# Editing a nanobody against a bacterial glutaredoxin

The nanobody covers a patch of bacterial glutaredoxin where β-strands run between helices. Hydrophobic side chains lie among several acidic ones, and one strand offers backbone groups for hydrogen bonding. All structures and binding effects described here come from computation, not from measurement.

Target sequence: MQTVTMYTGPFCPYCAMAKRLLHAAGVGHIDEIRVDASPEAFAEMQQLSGQRSVPQIFIGETHVGGFTDLYRLQQEGGLDGLLNP

Starting nanobody: EVQLVESGGGLVQPGGSLRLSCAASGFTLSSYWISWVRQAPGKGLEWIGRILISGRTIYNPSLKSLVTISRDNSKNTLYLQMNSLRAEDTATYYCARNKIKRLGGSGGGGGKSYWGQGTTVTVSS

The predicted pose of the binder on its target:
Amino acid sequence: MQTVTMYTGPFCPYCAMAKRLLHAAGVGHIDEIRVDASPEAFAEMQQLSGQRSVPQIFIGETHVGGFTDLYRLQQEGGLDGLLNP
Amino acid sequence: EVQLVESGGGLVQPGGSLRLSCAASGFTLSSYWISWVRQAPGKGLEWIGRILISGRTIYNPSLKSLVTISRDNSKNTLYLQMNSLRAEDTATYYCARNKIKRLGGSGGGGGKSYWGQGTTVTVSS
């Protein structure tokens, strides 16, 4: 199973929803990076995702997007194939 | 010109330790996700781990207890420390700056992927 990396922040309901969706899909561990923990973490998220909002979800070296993008990927049946290429 | 050059491979006995180096030129190593990957003879690529821009490391769970990735920004060099080596760890080891693929249609993402030539580690009694 590919690694899952998620940039998150404080008081983030979509971050919680994304974690629940990924856990239900069989992801046992999410590498969580709090963007409020350092300016470098926020800059990293922006550089890699092109976005300034959390969550930002990566599966391996693939940027999925935020929660809405993850949800759409799951609904379209593409999530399992990305997790287990 | 972006280059990655691995070094430090060689012959080690089972149970031994080895530290590999990945010297980067043409870019600042700490500005990208960089991975260690290996390929055992006759096998496909196996991802070992990744260092993030922040310096946080992420590992393949099956290798996590055996490896440590570190970075020395003053030397623009990445390291892979391997311990308790086994015959199955015999492989060519590469460092790589891989392109970030975007599914969401948003802008950004990495350019092209860059790989070193590799350094060979042989674990044999």
């Amino acid at each position: 199973m590919q690694t899952v990396t998620m940039y998150t922040g404080p008081f983030c309901p979509y971050c919680a929803m994304a974690k629940r969706l990924l856990h239900a899909a069989g992801v046992g561990h999410i590498d969580e990076i709090r963007v409020d923990a350092s300016p470098e973490a926020f800059a990293e998220m922006q550089q890699l995702s092109g976005q300034r909002s959390v969550p930002q979800i990566f599966i391996g070296e693939t940027h999925v997007g935020g929660f809405t993008d993850l949800y759409r990927l799951q609904q379209e049946g593409g999530l399992d194939g990305l997790l287990n290429p | 010109e972006v280059q990655l050059v691995e070094s430090g491979g060689g012959l080690v006995q089972p149970g031994g330790s080895l530290r590999l180096s990945c010297a980067a030129s043409g870019f600042t190593l700490s500005s990208y996700w960089i991975s260690w990957v290996r390929q055992a003879p006759g096998k496909g690529l196996e991802w070992i781990g990744r260092i993030l821009i922040s310096g946080r490391t992420i590992y393949n769970p099956s290798l996590k207890s055996l490896v440590t990735i570190s970075r020395d920004n003053s030397k623009n060099t990445l390291y892979l420390q391997m311990n308790s080596l086994r015959a199955e760890d015999t492989a060519t080891y590469y460092c790589a700056r891989n392109k970030i693929k975007r599914l969401g249609g948003s802008g950004g993402g990495g350019g092209k992927s860059y790989w070193g030539q590799g350094t060979t580690v042989t674990v044999s009694s």

Numbering is sequential along each chain and follows no antibody scheme. At the start, binder W33 in CDR1 rests on target Y7, L48 and F58. CDR2 reaches from target T3 and D31 to the helix bearing E44, while CDR3 runs alongside target E61 to H63.

## Round 1: K101G

The CDR3 edit K101G makes predicted binding weaker than that of the starting design. Binder K101 forms backbone-to-backbone hydrogen bonds with target E61 and H63, and the glycine variant has no reliable placement. Glycine has the same backbone groups but far more freedom, so it may hold the pairing conformation less well.

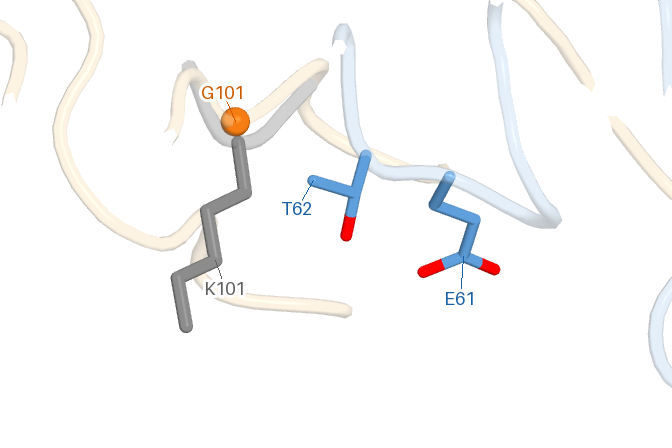
K101G beside target E61 and T62, with the old side chain in gray, the new residue in orange and the target's residues in blue. Here and below, any dashes link polar atoms that lie close in one sampled model; the discussion ignores those that don't recur across predictions.

## Round 2: R50Y

With R50Y in CDR2, predicted affinity decreases. Binder R50 hydrogen-bonds to target T3 and lies against target E61 in a salt bridge. Where the tyrosine would sit is uncertain, but it cannot supply a positive charge, and losing that charge pair is a likely cost.

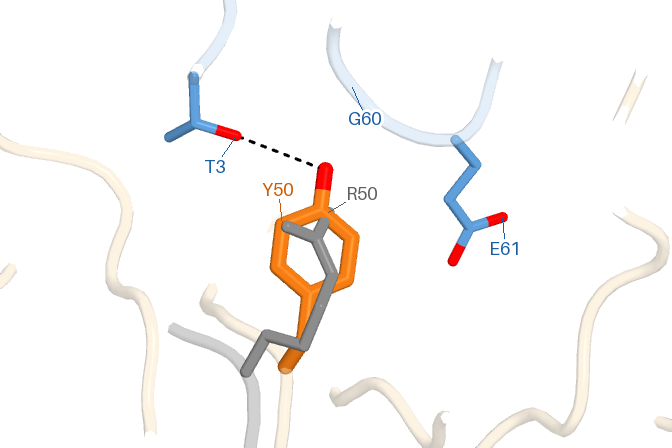
R50Y with target T3, G60 and E61.

## Round 3: I100V

The CDR3 variant I100V scores below the start, which remains the best design so far. Binder I100 packs against target F58 and E61. No dependable structure emerges for valine, though a side chain shorter by one carbon plausibly covers the F58 ring less fully.

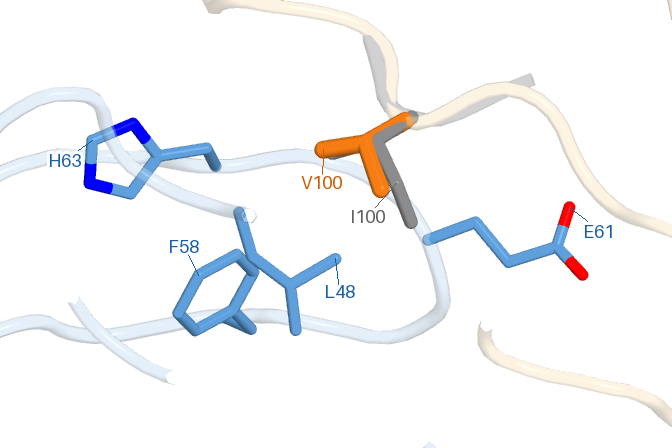
I100V among target L48, F58, E61 and H63.

## Round 4: L103V

Further along CDR3, L103V increases predicted affinity and is carried forward. Binder L103 touches target T62, V64 and L73 while its backbone pairs with target H63. Valine keeps the pairing and the V64 contact, and binder W33 gains packing against target E61. Since the edited residue touches less of the target, the benefit may come from valine's preference for extended backbones, or from letting the loop seat more comfortably.

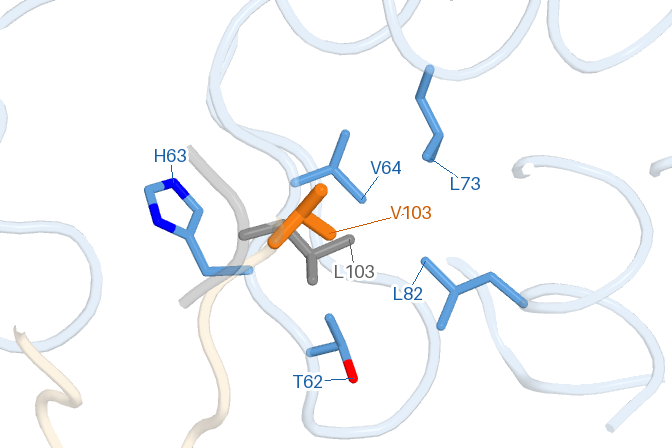
L103V with target T62, H63, V64, L73 and L82.

## Round 5: I53Y

After I53Y in CDR2, predicted binding is far weaker than for the best design so far, and the edit is dropped. Binder I53 leans on target E44 and L48 and hydrogen-bonds to E44 through its backbone. The tyrosine variant cannot be placed with confidence. A large ring may be hard to accommodate where the loop comes so close to the helix.

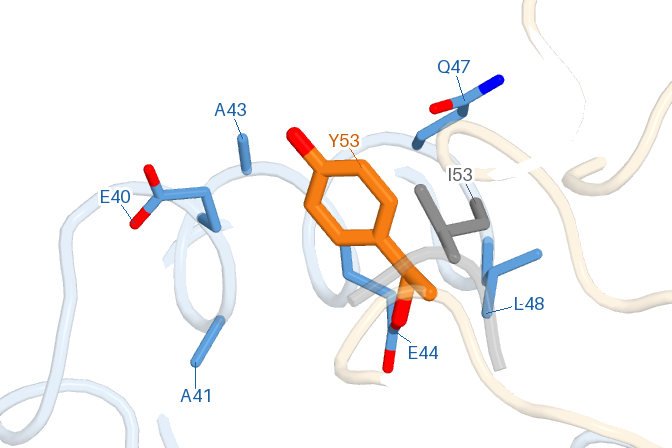
I53Y beside the target helix, including E40, E44, Q47 and L48.

## Round 6: I53R and I58Y

When I53R and I58Y are made together in CDR2, the modelled interface deteriorates sharply, and neither is kept. The edits replace binder I53, against target E44 and L48, and binder I58, against target D31. Both new side chains are larger and more polar, but their positions are unresolved and the loss cannot be assigned to either alone.

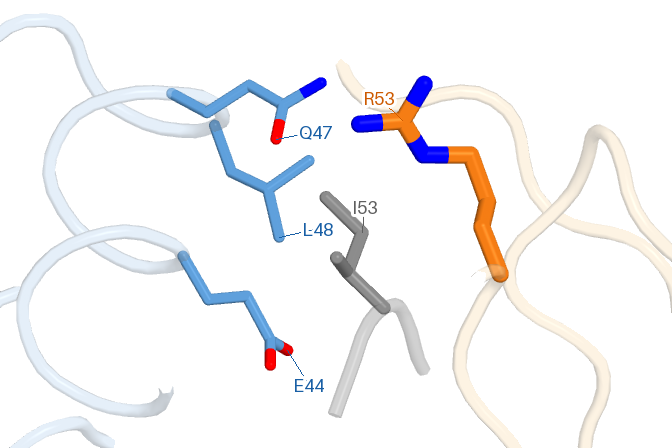
I53R with target E44, Q47 and L48.

## Round 7: L52Y

Predicted affinity is much lower with the CDR2 edit L52Y. Binder L52 makes a hydrophobic contact with target I33 on a strand. Tyrosine yields no trustworthy arrangement; its longer, rigid side chain may not fit the space leucine occupies.

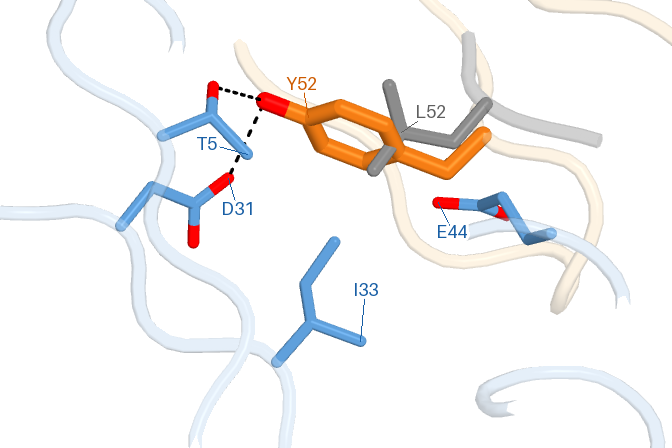
L52Y with target T5, D31, I33 and E44.

## Round 8: L52T

At the same position, L52T scores far below the best design so far, so leucine stays. The threonine's contacts are uncertain, but a short, polar side chain would probably cover target I33 poorly. With both a larger and a smaller replacement faring badly, this site appears to need leucine's size and nonpolar character.

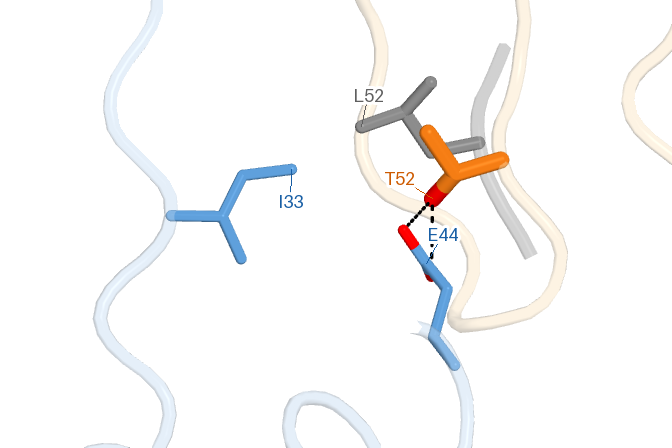
L52T with target I33 and E44.

## Round 9: G104Y

The CDR3 edit G104Y makes predicted binding much stronger and joins L103V in the best design so far. Binder G104 has no persistent contact with the target. Tyrosine lies against target D69 and R72 and hydrogen-bonds to target E76 and the L73 backbone. A ring tipped with a hydroxyl seems well suited to this charged helical surface, offering packing and polar bonding where there was no side chain.

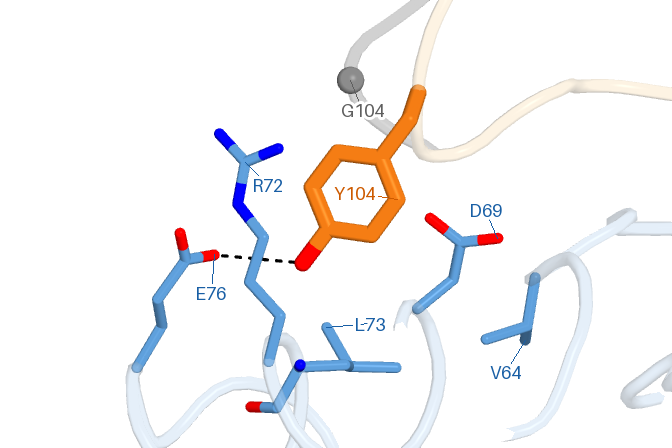
G104Y with target V64, D69, R72, L73 and E76.

## Round 10: I53Y

Made on the design that now carries Y104, I53Y lowers predicted affinity and is discarded. This time the tyrosine has a defined position: it keeps the backbone hydrogen bond to target E44 and touches target A43 and E44, but lacks isoleucine's contact with target L48. The penalty is milder than in round 5, yet both results suggest that isoleucine fits this helix better.

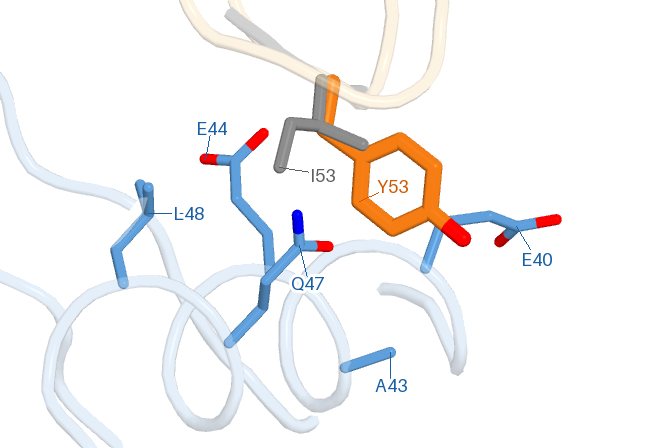
I53Y with target E40, A43, E44, Q47 and L48.

## Round 11: V103L

The reversion V103L weakens predicted binding, so valine is retained. Leucine again reaches target T62 and L73, but binder W33 loses its packing against target E61, and binder R102 loses hydrogen bonds to target H63 and the S49 backbone. As in round 4, the longer side chain appears to gain local contact at the expense of the fit elsewhere.

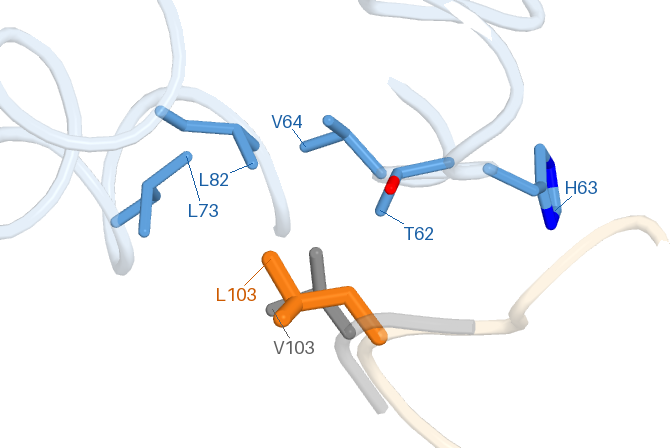
V103L with target T62, H63, V64, L73 and L82.

## Round 12: S54T

With S54T in CDR2, the modelled interface improves, and the edit is kept. Both serine and threonine hydrogen-bond through their backbone to target E44, but threonine also rests against target E40 and A41. Its extra methyl group probably fills a little space along the helix without disturbing that bond.

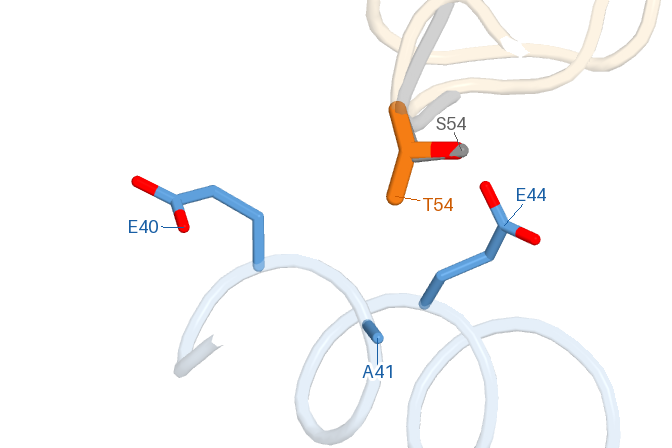
S54T with target E40, A41 and E44.

## Round 13: N98L

N98L, at the base of CDR3, gives higher predicted affinity and is carried forward. Binder N98 both touches and hydrogen-bonds to target E61, whereas leucine only touches it. The contacts do not explain the gain. The hydrogen bond may be dispensable because E61 has another polar partner in binder R50.

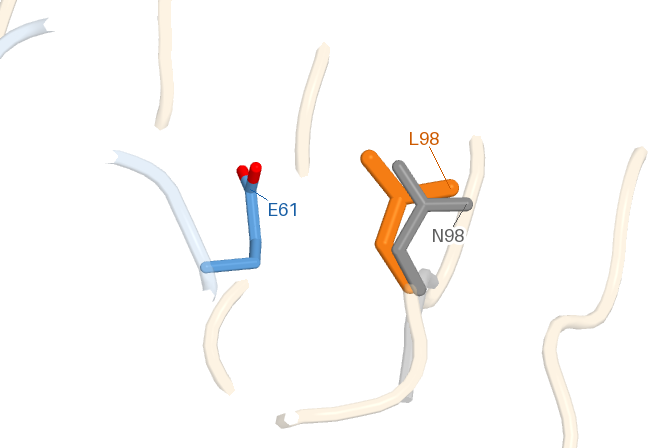
N98L beside target E61.

## Round 14: R102K

The CDR3 edit R102K leaves predicted affinity about the same and is not adopted. Binder R102 hydrogen-bonds to target H63 and to the backbone of target L48 and S49, and also packs against S49. Lysine keeps the bonds to S49 and H63, which suggests that arginine's remaining contacts add little.

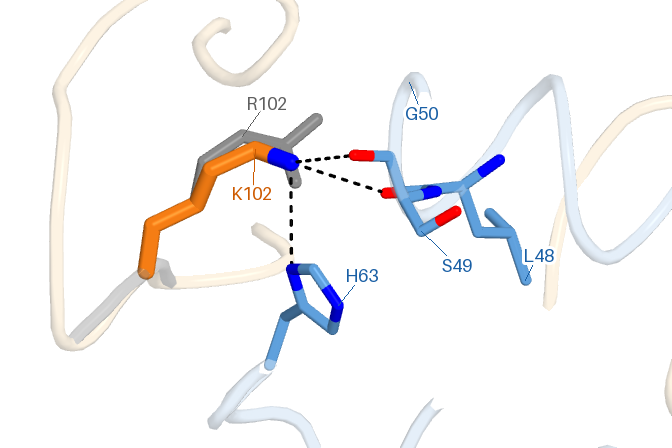
R102K with target L48, S49, G50 and H63.

## Round 15: T54R

Predicted affinity decreases steeply with T54R in CDR2, so threonine stays. Arginine retains the backbone bond to target E44 and the contact with target E40, but not that with A41. Elsewhere, binder I53 gains contact with target L48, while binder R56 loses its salt bridge to target D31. Although the nearby acids might seem to invite a positive charge, the long side chain may unsettle the loop.

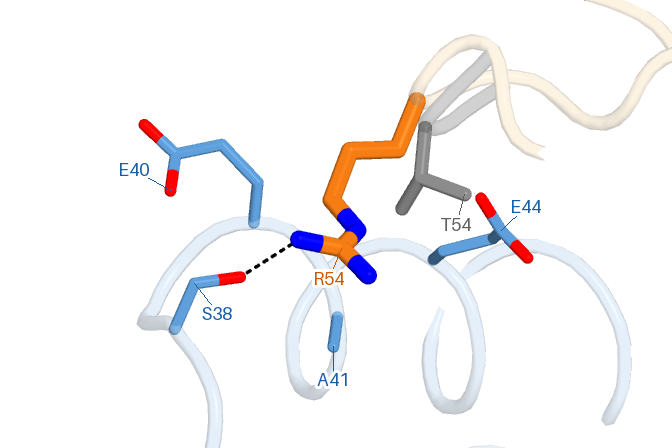
T54R with target S38, E40, A41 and E44.

## Round 16: R56Y and R102H

Combining R56Y in CDR2 with R102H in CDR3 makes predicted binding stronger, and both enter the best design so far. Binder R56 forms a salt bridge with target D31 and a hydrogen bond to the target E32 backbone; tyrosine instead hydrogen-bonds to D31 and lies against it and target I33. Binder H102 gives up arginine's contacts with target L48 and S49, but keeps a hydrogen bond to target H63 and packs against it.

Elsewhere, binder W33 gains a hydrogen bond to target E44, and binder G108 pairs with the backbone of target Q47 and L48. This round alone cannot separate the effects of the two edits.

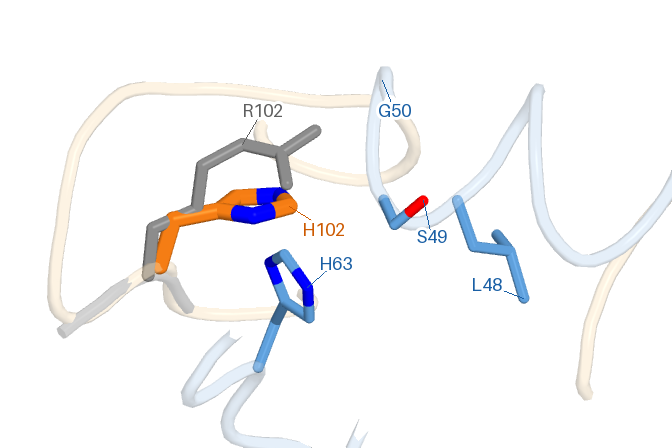
R102H with target L48, S49, G50 and H63.

## Round 17: Y56F

Y56F makes no appreciable difference to predicted binding, and tyrosine is kept. Phenylalanine still touches target I33 but loses the hydrogen bond and packing with target D31, while binder L52 picks up contact with target E44. The hydroxyl therefore seems to bring little net benefit.

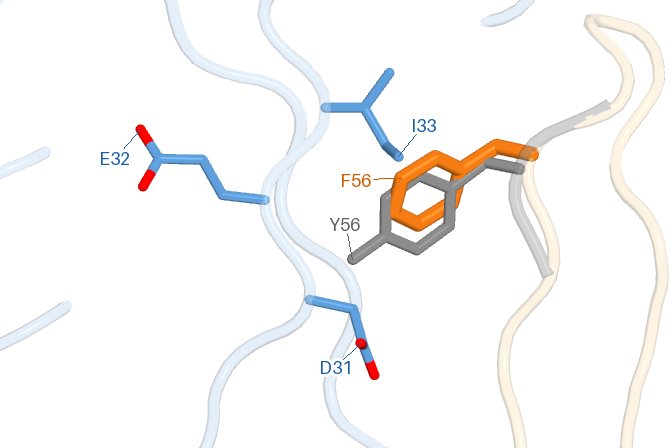
Y56F with target D31, E32 and I33.

## Round 18: Y56R

The reversion Y56R scores about level with the best design so far, which stays as it is. Arginine recovers its salt bridge to target D31 and its bond to the target E32 backbone. Binder L52 gains contact with target E44, while binder W33 loses its hydrogen bond to E44 and its packing against target E61.

This variant isolates R102H and points to it as the main source of the gain in round 16. Perhaps the compact histidine leaves room for binder G108 to approach the target helix.

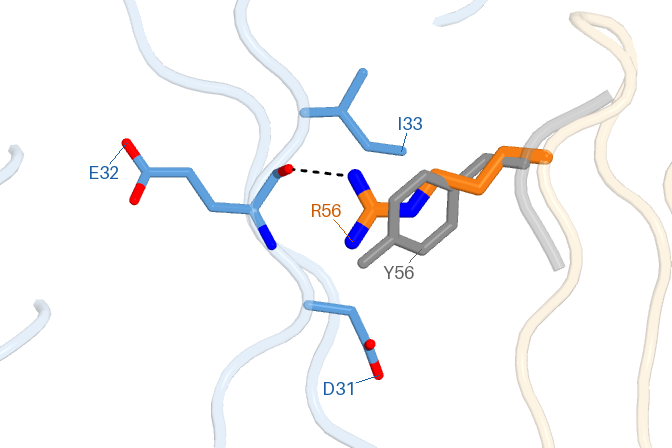
Y56R with target D31, E32 and I33.

## Round 19: S106T

With S106T in CDR3, predicted affinity is essentially unchanged, and serine stays. Either residue only grazes target S49, so the added methyl group probably has little to pack against.

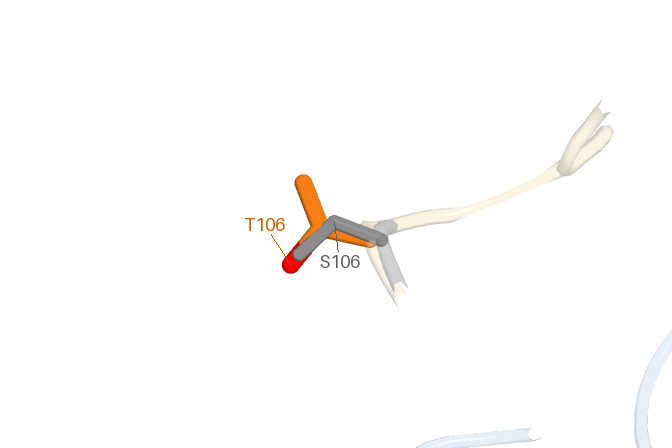
S106T, with no target residue close enough to be drawn.

## The best design

The best design overall is the one from round 16. It carries S54T, R56Y, N98L, R102H, L103V and G104Y, its interface is modelled with confidence, and its predicted binding is far stronger than that of the start.

Final nanobody: EVQLVESGGGLVQPGGSLRLSCAASGFTLSSYWISWVRQAPGKGLEWIGRILITGYTIYNPSLKSLVTISRDNSKNTLYLQMNSLRAEDTATYYCARLKIKHVYGSGGGGGKSYWGQGTTVTVSS

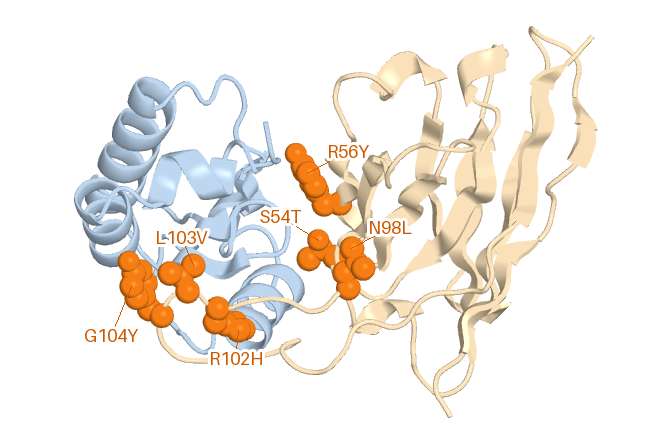
The whole final complex, with the target in pale blue, the binder in pale orange and the side chains that differ from the start as orange spheres.

## What this target wants from a binder

The predictions favor a CDR3 whose backbone pairs with target E61 and H63. Along it, they prefer isoleucine at binder position 100 against target F58, lysine over glycine at 101, and a compact valine at 103 against target V64. Histidine suits 102, beside target H63, and leucine is preferred to asparagine at 98. The largest single gain comes from tyrosine at 104, which reaches target D69, R72 and E76.

In CDR2, they favor a positive charge at 50 facing target E61, leucine at 52 on target I33, and isoleucine at 53 and threonine at 54 with their backbones bonded to target E44. Binder W33 in CDR1 covers target L48 and F58, though no edit tests it. Position 56 accepts tyrosine, phenylalanine or arginine, and 106 accepts serine or threonine.

The predictions argue against bulky replacements at binder positions 52 to 54, threonine at 52, tyrosine at 50, valine at 100, glycine at 101 and leucine at 103. On this acidic surface, neither an added positive charge nor a side chain that touches more of the target is enough to raise predicted affinity when the surrounding loops lose their own contacts.